The target is a bacterial CYTH domain-containing protein.

Target sequence: MLEIEKRGFLTEKQYNHLLYFLEKNGESLGADDKDVVYYIYPDKLLKAVHNISKGDAKISLKMNKIGTGSVFPETEVFFLEDDFDKIKLIIGEIAKPDKVMEGIQKRKNFIYKDCEFAIKWSKEWNYHFEIEILVKNKNEVNNAEKKLEIIAEELGIKILTENELKEFTKKAEERATKDSSKDTS

Starting minibinder sequence: MNEELVELIRYILKTHPLYKELLARIVSRAVEKVGSYDLSEEDLKDAGDKFIYIIRRFIKQEYGLSYSAKELSKAAKVIAKDILEELKKKQ

Computed backbone of the complex, before any changes:
Amino acid sequence: MLEIEKRGFLTEKQYNHLLYFLEKNGESLGADDKDVVYYIYPDKLLKAVHNISKGDAKISLKMNKIGTGSVFPETEVFFLEDDFDKIKLIIGEIAKPDKVMEGIQKRKNFIYKDCEFAIKWSKEWNYHFEIEILVKNKNEVNNAEKKLEIIAEELGIKILTENELKEFTKKAEERATKDSSKDTS
Amino acid sequence: MNEELVELIRYILKTHPLYKELLARIVSRAVEKVGSYDLSEEDLKDAGDKFIYIIRRFIKQEYGLSYSAKELSKAAKVIAKDILEELKKKQ
Repeated sequence: MLEIEKRGFLTEKQYNHLLYFLEKNGESLGADDKDVVYYIYPDKLLKAVHNISKGDAKISLKMNKIGTGSVFPETEVFFLEDDFDKIKLIIGEIAKPDKVMEGIQKRKNFIYKDCEFAIKWSKEWNYHFEIEILVKNKNEVNNAEKKLEIIAEELGIKILTENELKEFTKKAEERATKDSSKDTS
Repeated sequence: MNEELVELIRYILKTHPLYKELLARIVSRAVEKVGSYDLSEEDLKDAGDKFIYIIRRFIKQEYGLSYSAKELSKAAKVIAKDILEELKKKQ
């Protein structure tokens, strides 16, 4: 199965409307609200994550290719939430990142018209969404992308182009870096 | 129903006690919220759905396999029911 994932911005009004619409017309899969500690390196991102909606914790590592902007799969290990503070203590004693920051992520998950939606907010990314569909092979990719555009038009939301996603991702990362500098206590 | 997926999740819970404990906690919270071990089909679905995120990521990381949210939701409901029956026996 191949995953086709698209992202887009939402205004606060669009965010609230989309949540209301999906609660009424979709199938809710619950929330994944998280407290996150980010350990930022030039070539990787390490996270300690507490999923307060579901009661788990994890360590997650994402390795970025130099100069590509590509999204790599996360390598992650899960724990009971009971261990989250210990995870932070251990990493805090041994990790030597360029920068440490803390944040909150909000996420609600749905199925609508055989597509999976994530309706999201964080300080760095603001109101945004992800929409995903699985296809069996490459021959189906173009039809699946057309389906996602039709659904986005129906819902009054805009799917970012690849170039727009690159710029959005860059700006979100810049905001994360700057905000952590301001939040030192 | 994707019977292979159900059996894969059963195997994962057997070999990785952490994942079984996570689902048991999810089901226990559902029981507490309802105030009864007589969970409805909708309650079981909702409990199972809270588990699909973590199990999807484990399956993809360990086996390189991807399943739809619909397939995972159906399988996780079955597994949540199994866990509920185990919790009833411990009463």

All the structures and binding effects that follow come from computation, not measurement.

How would you classify the predicted effect of K50M with Y67F on affinity: enhancing, neutral or detrimental? Strongly detrimental. The binder's Lys50, in helix 3, rests against target Lys54, while its loop residue Tyr67 only grazes target Leu134. Removing the charge and the hydroxyl leaves no reliable bound structure, so we cannot tell which loss matters.

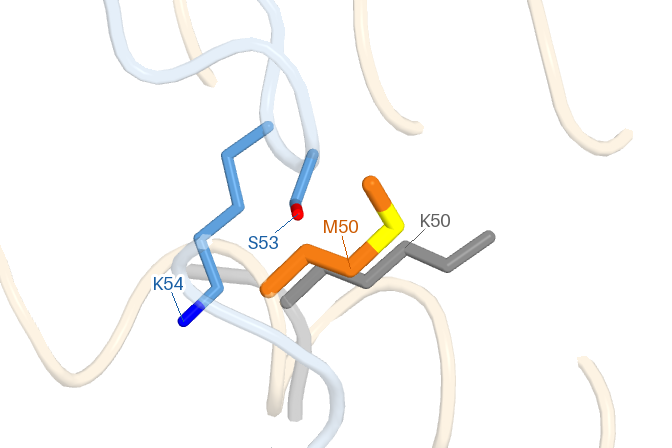
K50M beside target Ser53 and Lys54, with the old side chain gray, the new one orange and target residues blue. Throughout, dashed lines are the polar contacts of just the one model drawn; the text counts only contacts that most of the models share.

True or false: relative to the baseline, still the starting design, L22F is predicted to favor binding. False; it would greatly disfavor it. Leu22, in helix 2, fits against target Asp56 and Leu80. With phenylalanine there, the binder cannot be placed with confidence, perhaps because a rigid ring is too bulky for the space.

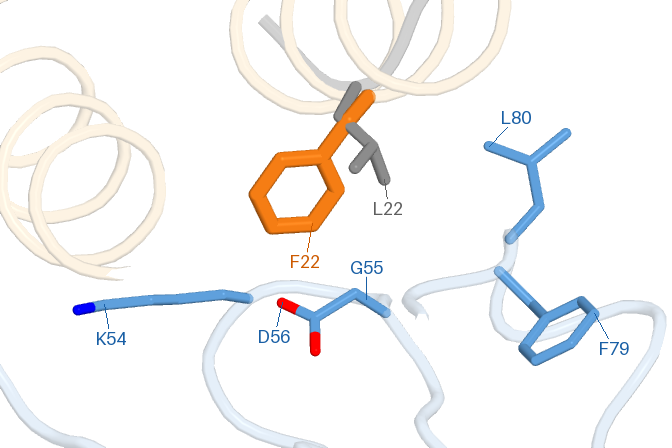
L22F laid onto the earlier design's pose, near target Asp56, Phe79 and Leu80.

Does the variant with I26M and D49N weaken or strengthen the modelled association? It strengthens it, and becomes the baseline. Asp49, in helix 3, puts a negative charge near target Glu27. Asparagine removes that charge, keeps the contact with target Leu29 and hydrogen-bonds to the backbone of target Ser28. In helix 2, Met26 settles against target Lys54, which isoleucine hardly reaches. Either mutation could account for the gain.

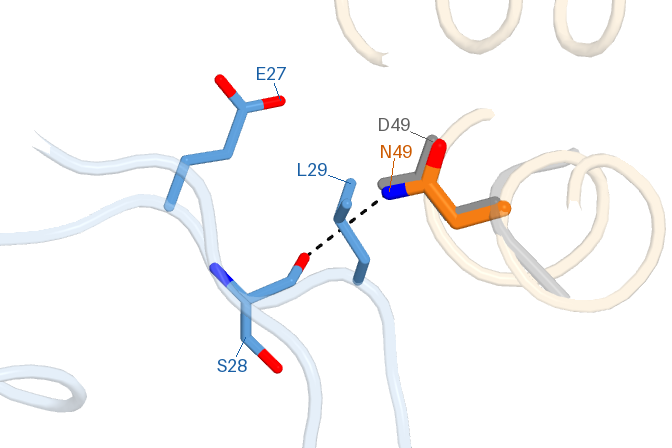
D49N beside target Glu27, Ser28 and Leu29.

Does predicted binding rise after K45T and A69L? No, it stays about flat, and neither is kept. In helix 3, threonine gives up the salt bridge from Lys45 to target Glu27. In helix 4, Leu69 trades alanine's contact with target Ile111 for one with Leu29 and adds a backbone hydrogen bond to target Glu116. A loss and a gain may be cancelling.

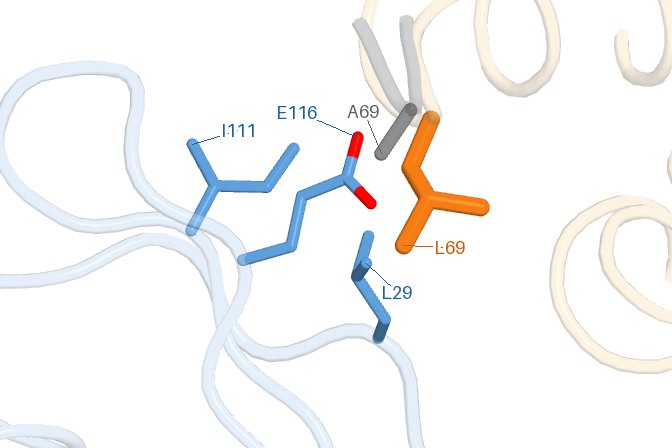
A69L among target Leu29, Ile111 and Glu116.

If I54G and Y67M went into the binder, would the modelled complex be more or less stable? Much less stable. Ile54, in helix 3, lies against target Asp56 and Phe78, and glycine loses both contacts. Met67 stays as peripheral as the tyrosine. Lost packing and glycine's poor fit to helices are plausible causes, although the loop mutation may contribute.

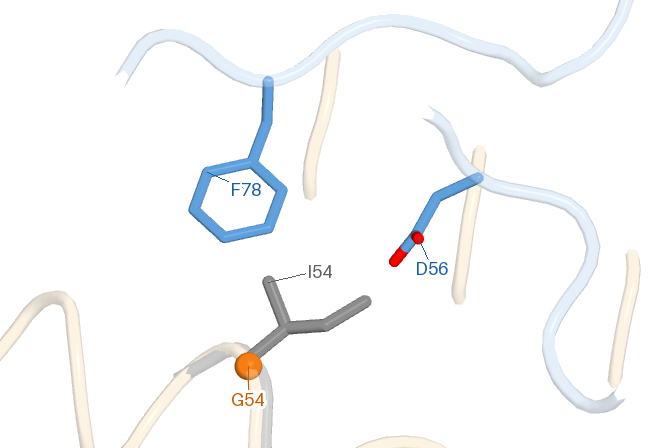
I54G near target Asp56 and Phe78.

Are M26R and R57N together expected to be enhancing, neutral or detrimental? Detrimental. Arg26 gains a salt bridge to target Asp56 and a hydrogen bond to the backbone of target Lys54. In helix 3, however, Arg57's salt bridge to target Glu76 gives way to a hydrogen bond from asparagine, and its packing on target Phe78 disappears. Binder Ser66 also loses its hydrogen bond to target Glu3. The new salt bridge apparently does not cover the costs.

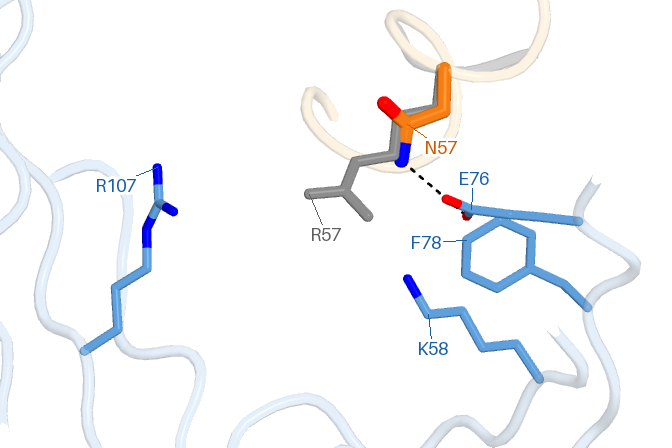
R57N near target Lys58, Glu76, Phe78 and Arg107.

True or false: L22F with K50W would favor binding in the model. False; it would disfavor it heavily. Phe22 keeps leucine's partners and adds target Phe78 and Phe79, while Trp50 lies against target Lys54 as the lysine does. But binder Leu18 loses target Phe79, and Met26 loses Lys54. The large rings may be displacing their neighbors, which would fit the poor showing of L22F alone.

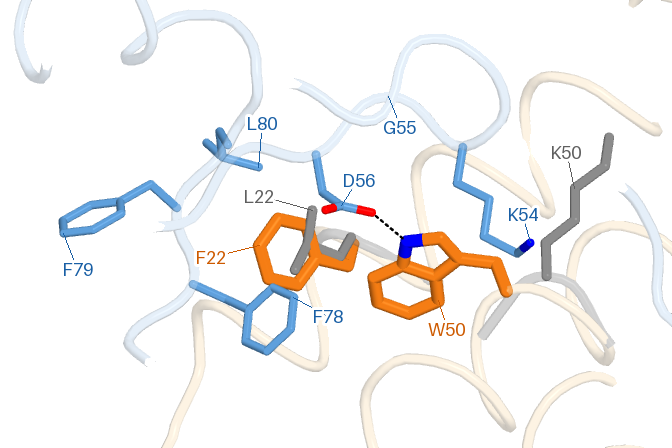
L22F and K50W near target Lys54, Asp56, Phe78, Phe79 and Leu80.

Does Y53F weaken or strengthen the predicted association? It strengthens it, and is carried forward. Tyr53, in helix 3, hydrogen-bonds to target Lys58 and touches target Phe78. Without the hydroxyl, the ring lies against target Leu29 and Asn109 instead. Binder Arg56 also gains a salt bridge to target Glu132, and Ala69 a backbone hydrogen bond to target Glu116. This single mutation earns the credit, possibly by letting the helix seat better.

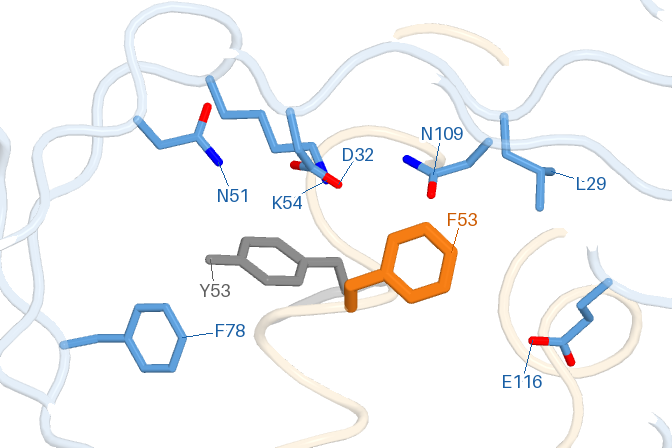
Y53F near target Leu29, Phe78, Asn109 and Glu116.

Does computed binding rise after R25Q, K45H and K50W? No, it falls steeply. Arg25, in helix 2, packs against target Leu80 and pairs with target Asp82; glutamine offers only a hydrogen bond to the backbone of target Gly55. His45 reduces the salt bridge with target Glu27 to a hydrogen bond, and Trp50 finds nothing beyond target Lys54. Losing two salt bridges probably hurts, but no mutation is isolated.

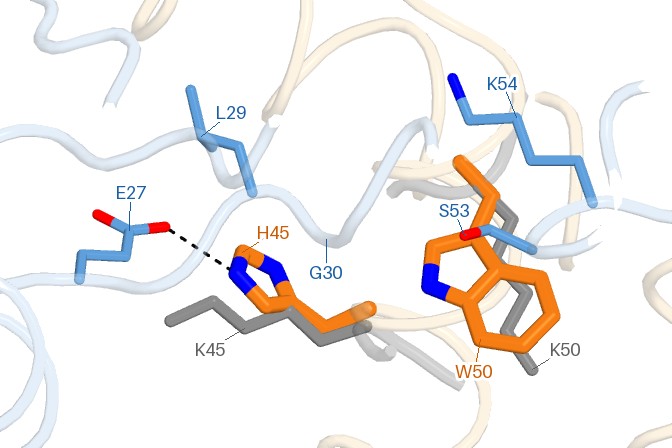
K50W and K45H near target Glu27, Leu29, Ser53 and Lys54.

With R57S, S66V and A69L in the binder, would the predicted complex be more or less stable? More stable, and all three join the baseline. Ser57 replaces the salt bridge to target Glu76 with a hydrogen bond but, unlike asparagine earlier, stays against target Phe78. In the loop, Val66 packs against target Glu3 and Leu134, where serine now makes only glancing contacts. Leu69 keeps alanine's hold on target Glu116 and extends to target Leu29. Added nonpolar contact is a plausible explanation, though the credit cannot be divided.

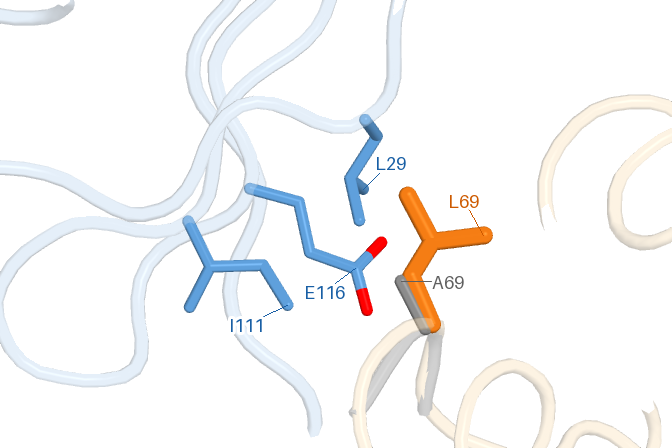
A69L beside target Leu29, Ile111 and Glu116.

How would you classify the computed effect of N49E with S68D? Highly detrimental. Glu49 still touches target Leu29 but returns a negative charge to the vicinity of target Glu27. Asp68, in the loop, loses serine's faint contact with target Glu116, and neighboring Leu69 loses its backbone hydrogen bond to that glutamate. Repulsion from this acidic surface would fit both this result and the earlier gain with D49N.

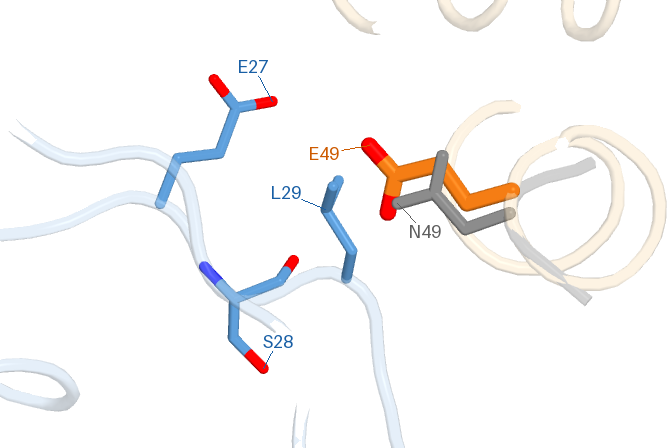
N49E beside target Glu27, Ser28 and Leu29.

True or false: F53Y, S57G and V66A together are expected to favor binding. False; they would disfavor it. Tyr53 adds hydrogen bonds to target Arg107 and Asn109, but Gly57 lets go of target Glu76 and Phe78, and Ala66 exchanges target Glu3 and Leu134 for Met1. The two smaller residues may surrender useful contact, and tyrosine has already fared worse than phenylalanine here.

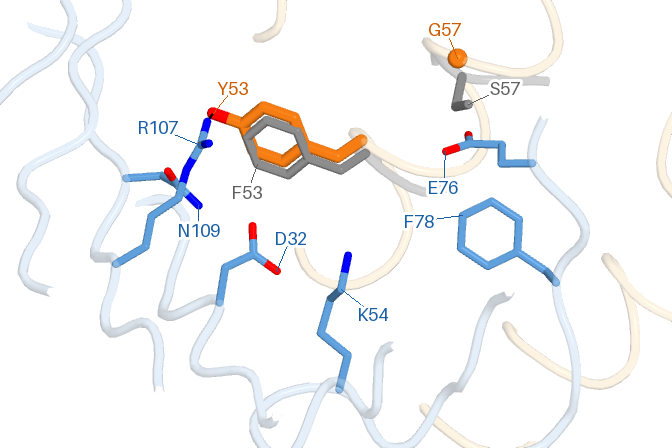
F53Y and S57G near target Glu76, Phe78, Arg107 and Asn109.

Do M26Y, I54W and K60Y weaken or strengthen the modelled association? They weaken it greatly. Tyr26, unlike methionine, hydrogen-bonds to target Asp56, while Trp54 keeps target Phe78 but loses Asp56. In helix 3, Tyr60 touches target Pro73 at the expense of lysine's salt bridge to target Glu3. Binder Leu18, Glu21 and Leu22 each lose a contact too, suggesting that the added bulk unseats helix 2.

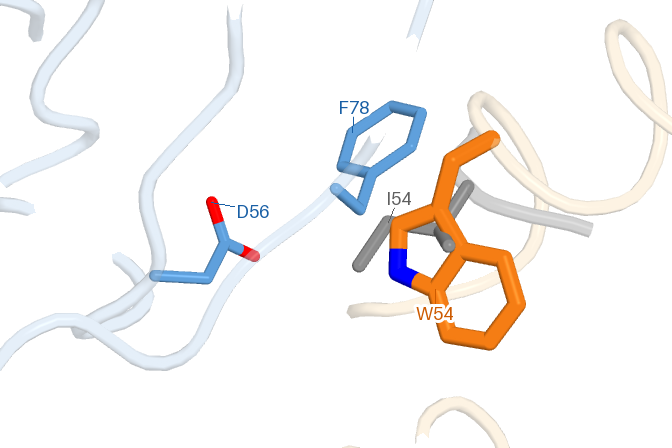
I54W near target Asp56 and Phe78.

Does predicted binding rise after R29D, K45P and K70E? No, it drops sharply, and no dependable bound structure emerges. Arg29, in helix 2, only brushes target Lys54 and Gly55, but Lys45 pairs with target Glu27, and Lys70, in helix 4, pairs with target Asp114 and touches Ile111. Proline may distort helix 3 and Glu70 may repel its former partner, though neither can be confirmed without a structure.

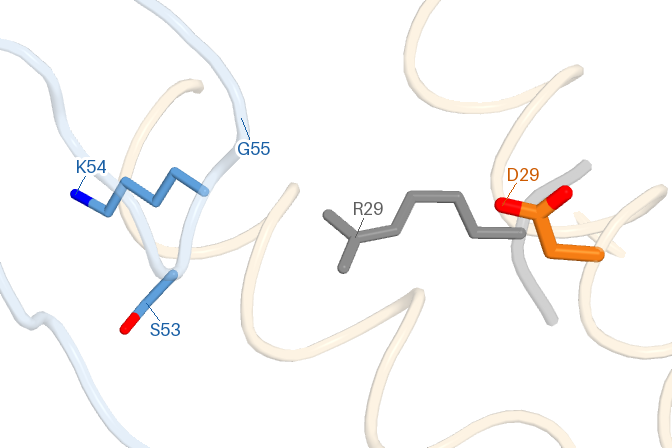
R29D near target Ser53, Lys54 and Gly55.

If M26L, F53N and L69K were introduced, would the computed complex be more or less stable? Less stable. Leu26 makes firmer contact with target Lys54 than methionine now does, but Asn53 gives up the ring's packing against target Asn109. Lys69 keeps leucine's contacts while bringing a positive charge near target Arg107. Lost packing and repulsion could both contribute.

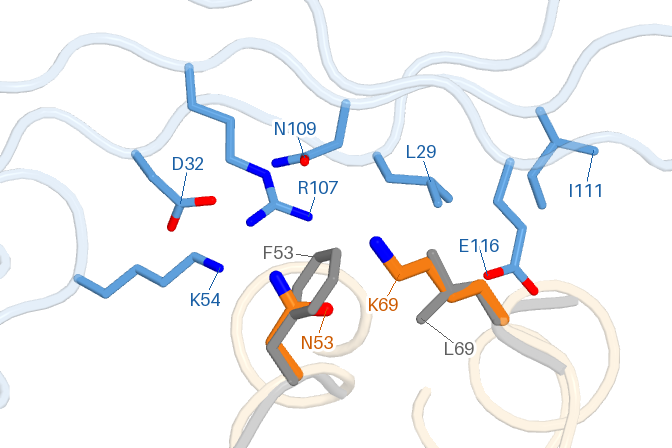
L69K and F53N near target Leu29, Arg107, Asn109 and Glu116.

The best design overall carries I26M, D49N, Y53F, R57S, S66V and A69L. It is predicted to bind far better than the starting design, with a confidently modelled interface.

Final sequence: MNEELVELIRYILKTHPLYKELLARMVSRAVEKVGSYDLSEEDLKDAGNKFIFIIRSFIKQEYGLVYSLKELSKAAKVIAKDILEELKKKQ

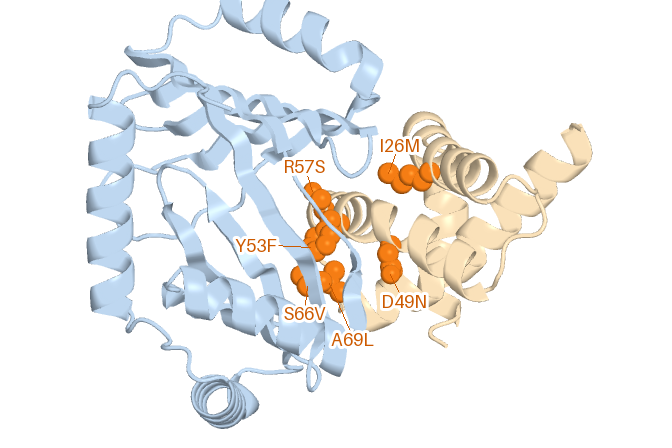
The final complex, with the target pale blue, the binder pale orange and the side chains that differ from the start as orange spheres.

So what does this target want from a binder? The predictions favor moderately sized nonpolar side chains against its Phe78 to Leu80 stretch, supplied by binder Leu18, Leu22 and Ile54. They prefer phenylalanine to tyrosine at binder position 53, against target Asn109. With less certainty, because the mutations come in groups, they favor methionine at 26, neutral asparagine at 49, serine at 57, valine at 66 and leucine at 69.

The best model also meets the target's acids with positive charges: binder Arg25 with Asp82, Lys45 with Glu27, Arg56 with Glu116 and Glu132, Lys60 with Glu3, and Lys70 with Asp114. Not every salt bridge is essential, since the best design does without the one from Arg57.

The clearest thing to avoid is phenylalanine at binder position 22. Variants are also predicted to suffer when they replace Lys50 or Tyr67, put glycine or tryptophan at 54, place acids at 49, 68 or 70, or bring a positive charge to 69, although each of these is seen only alongside other mutations.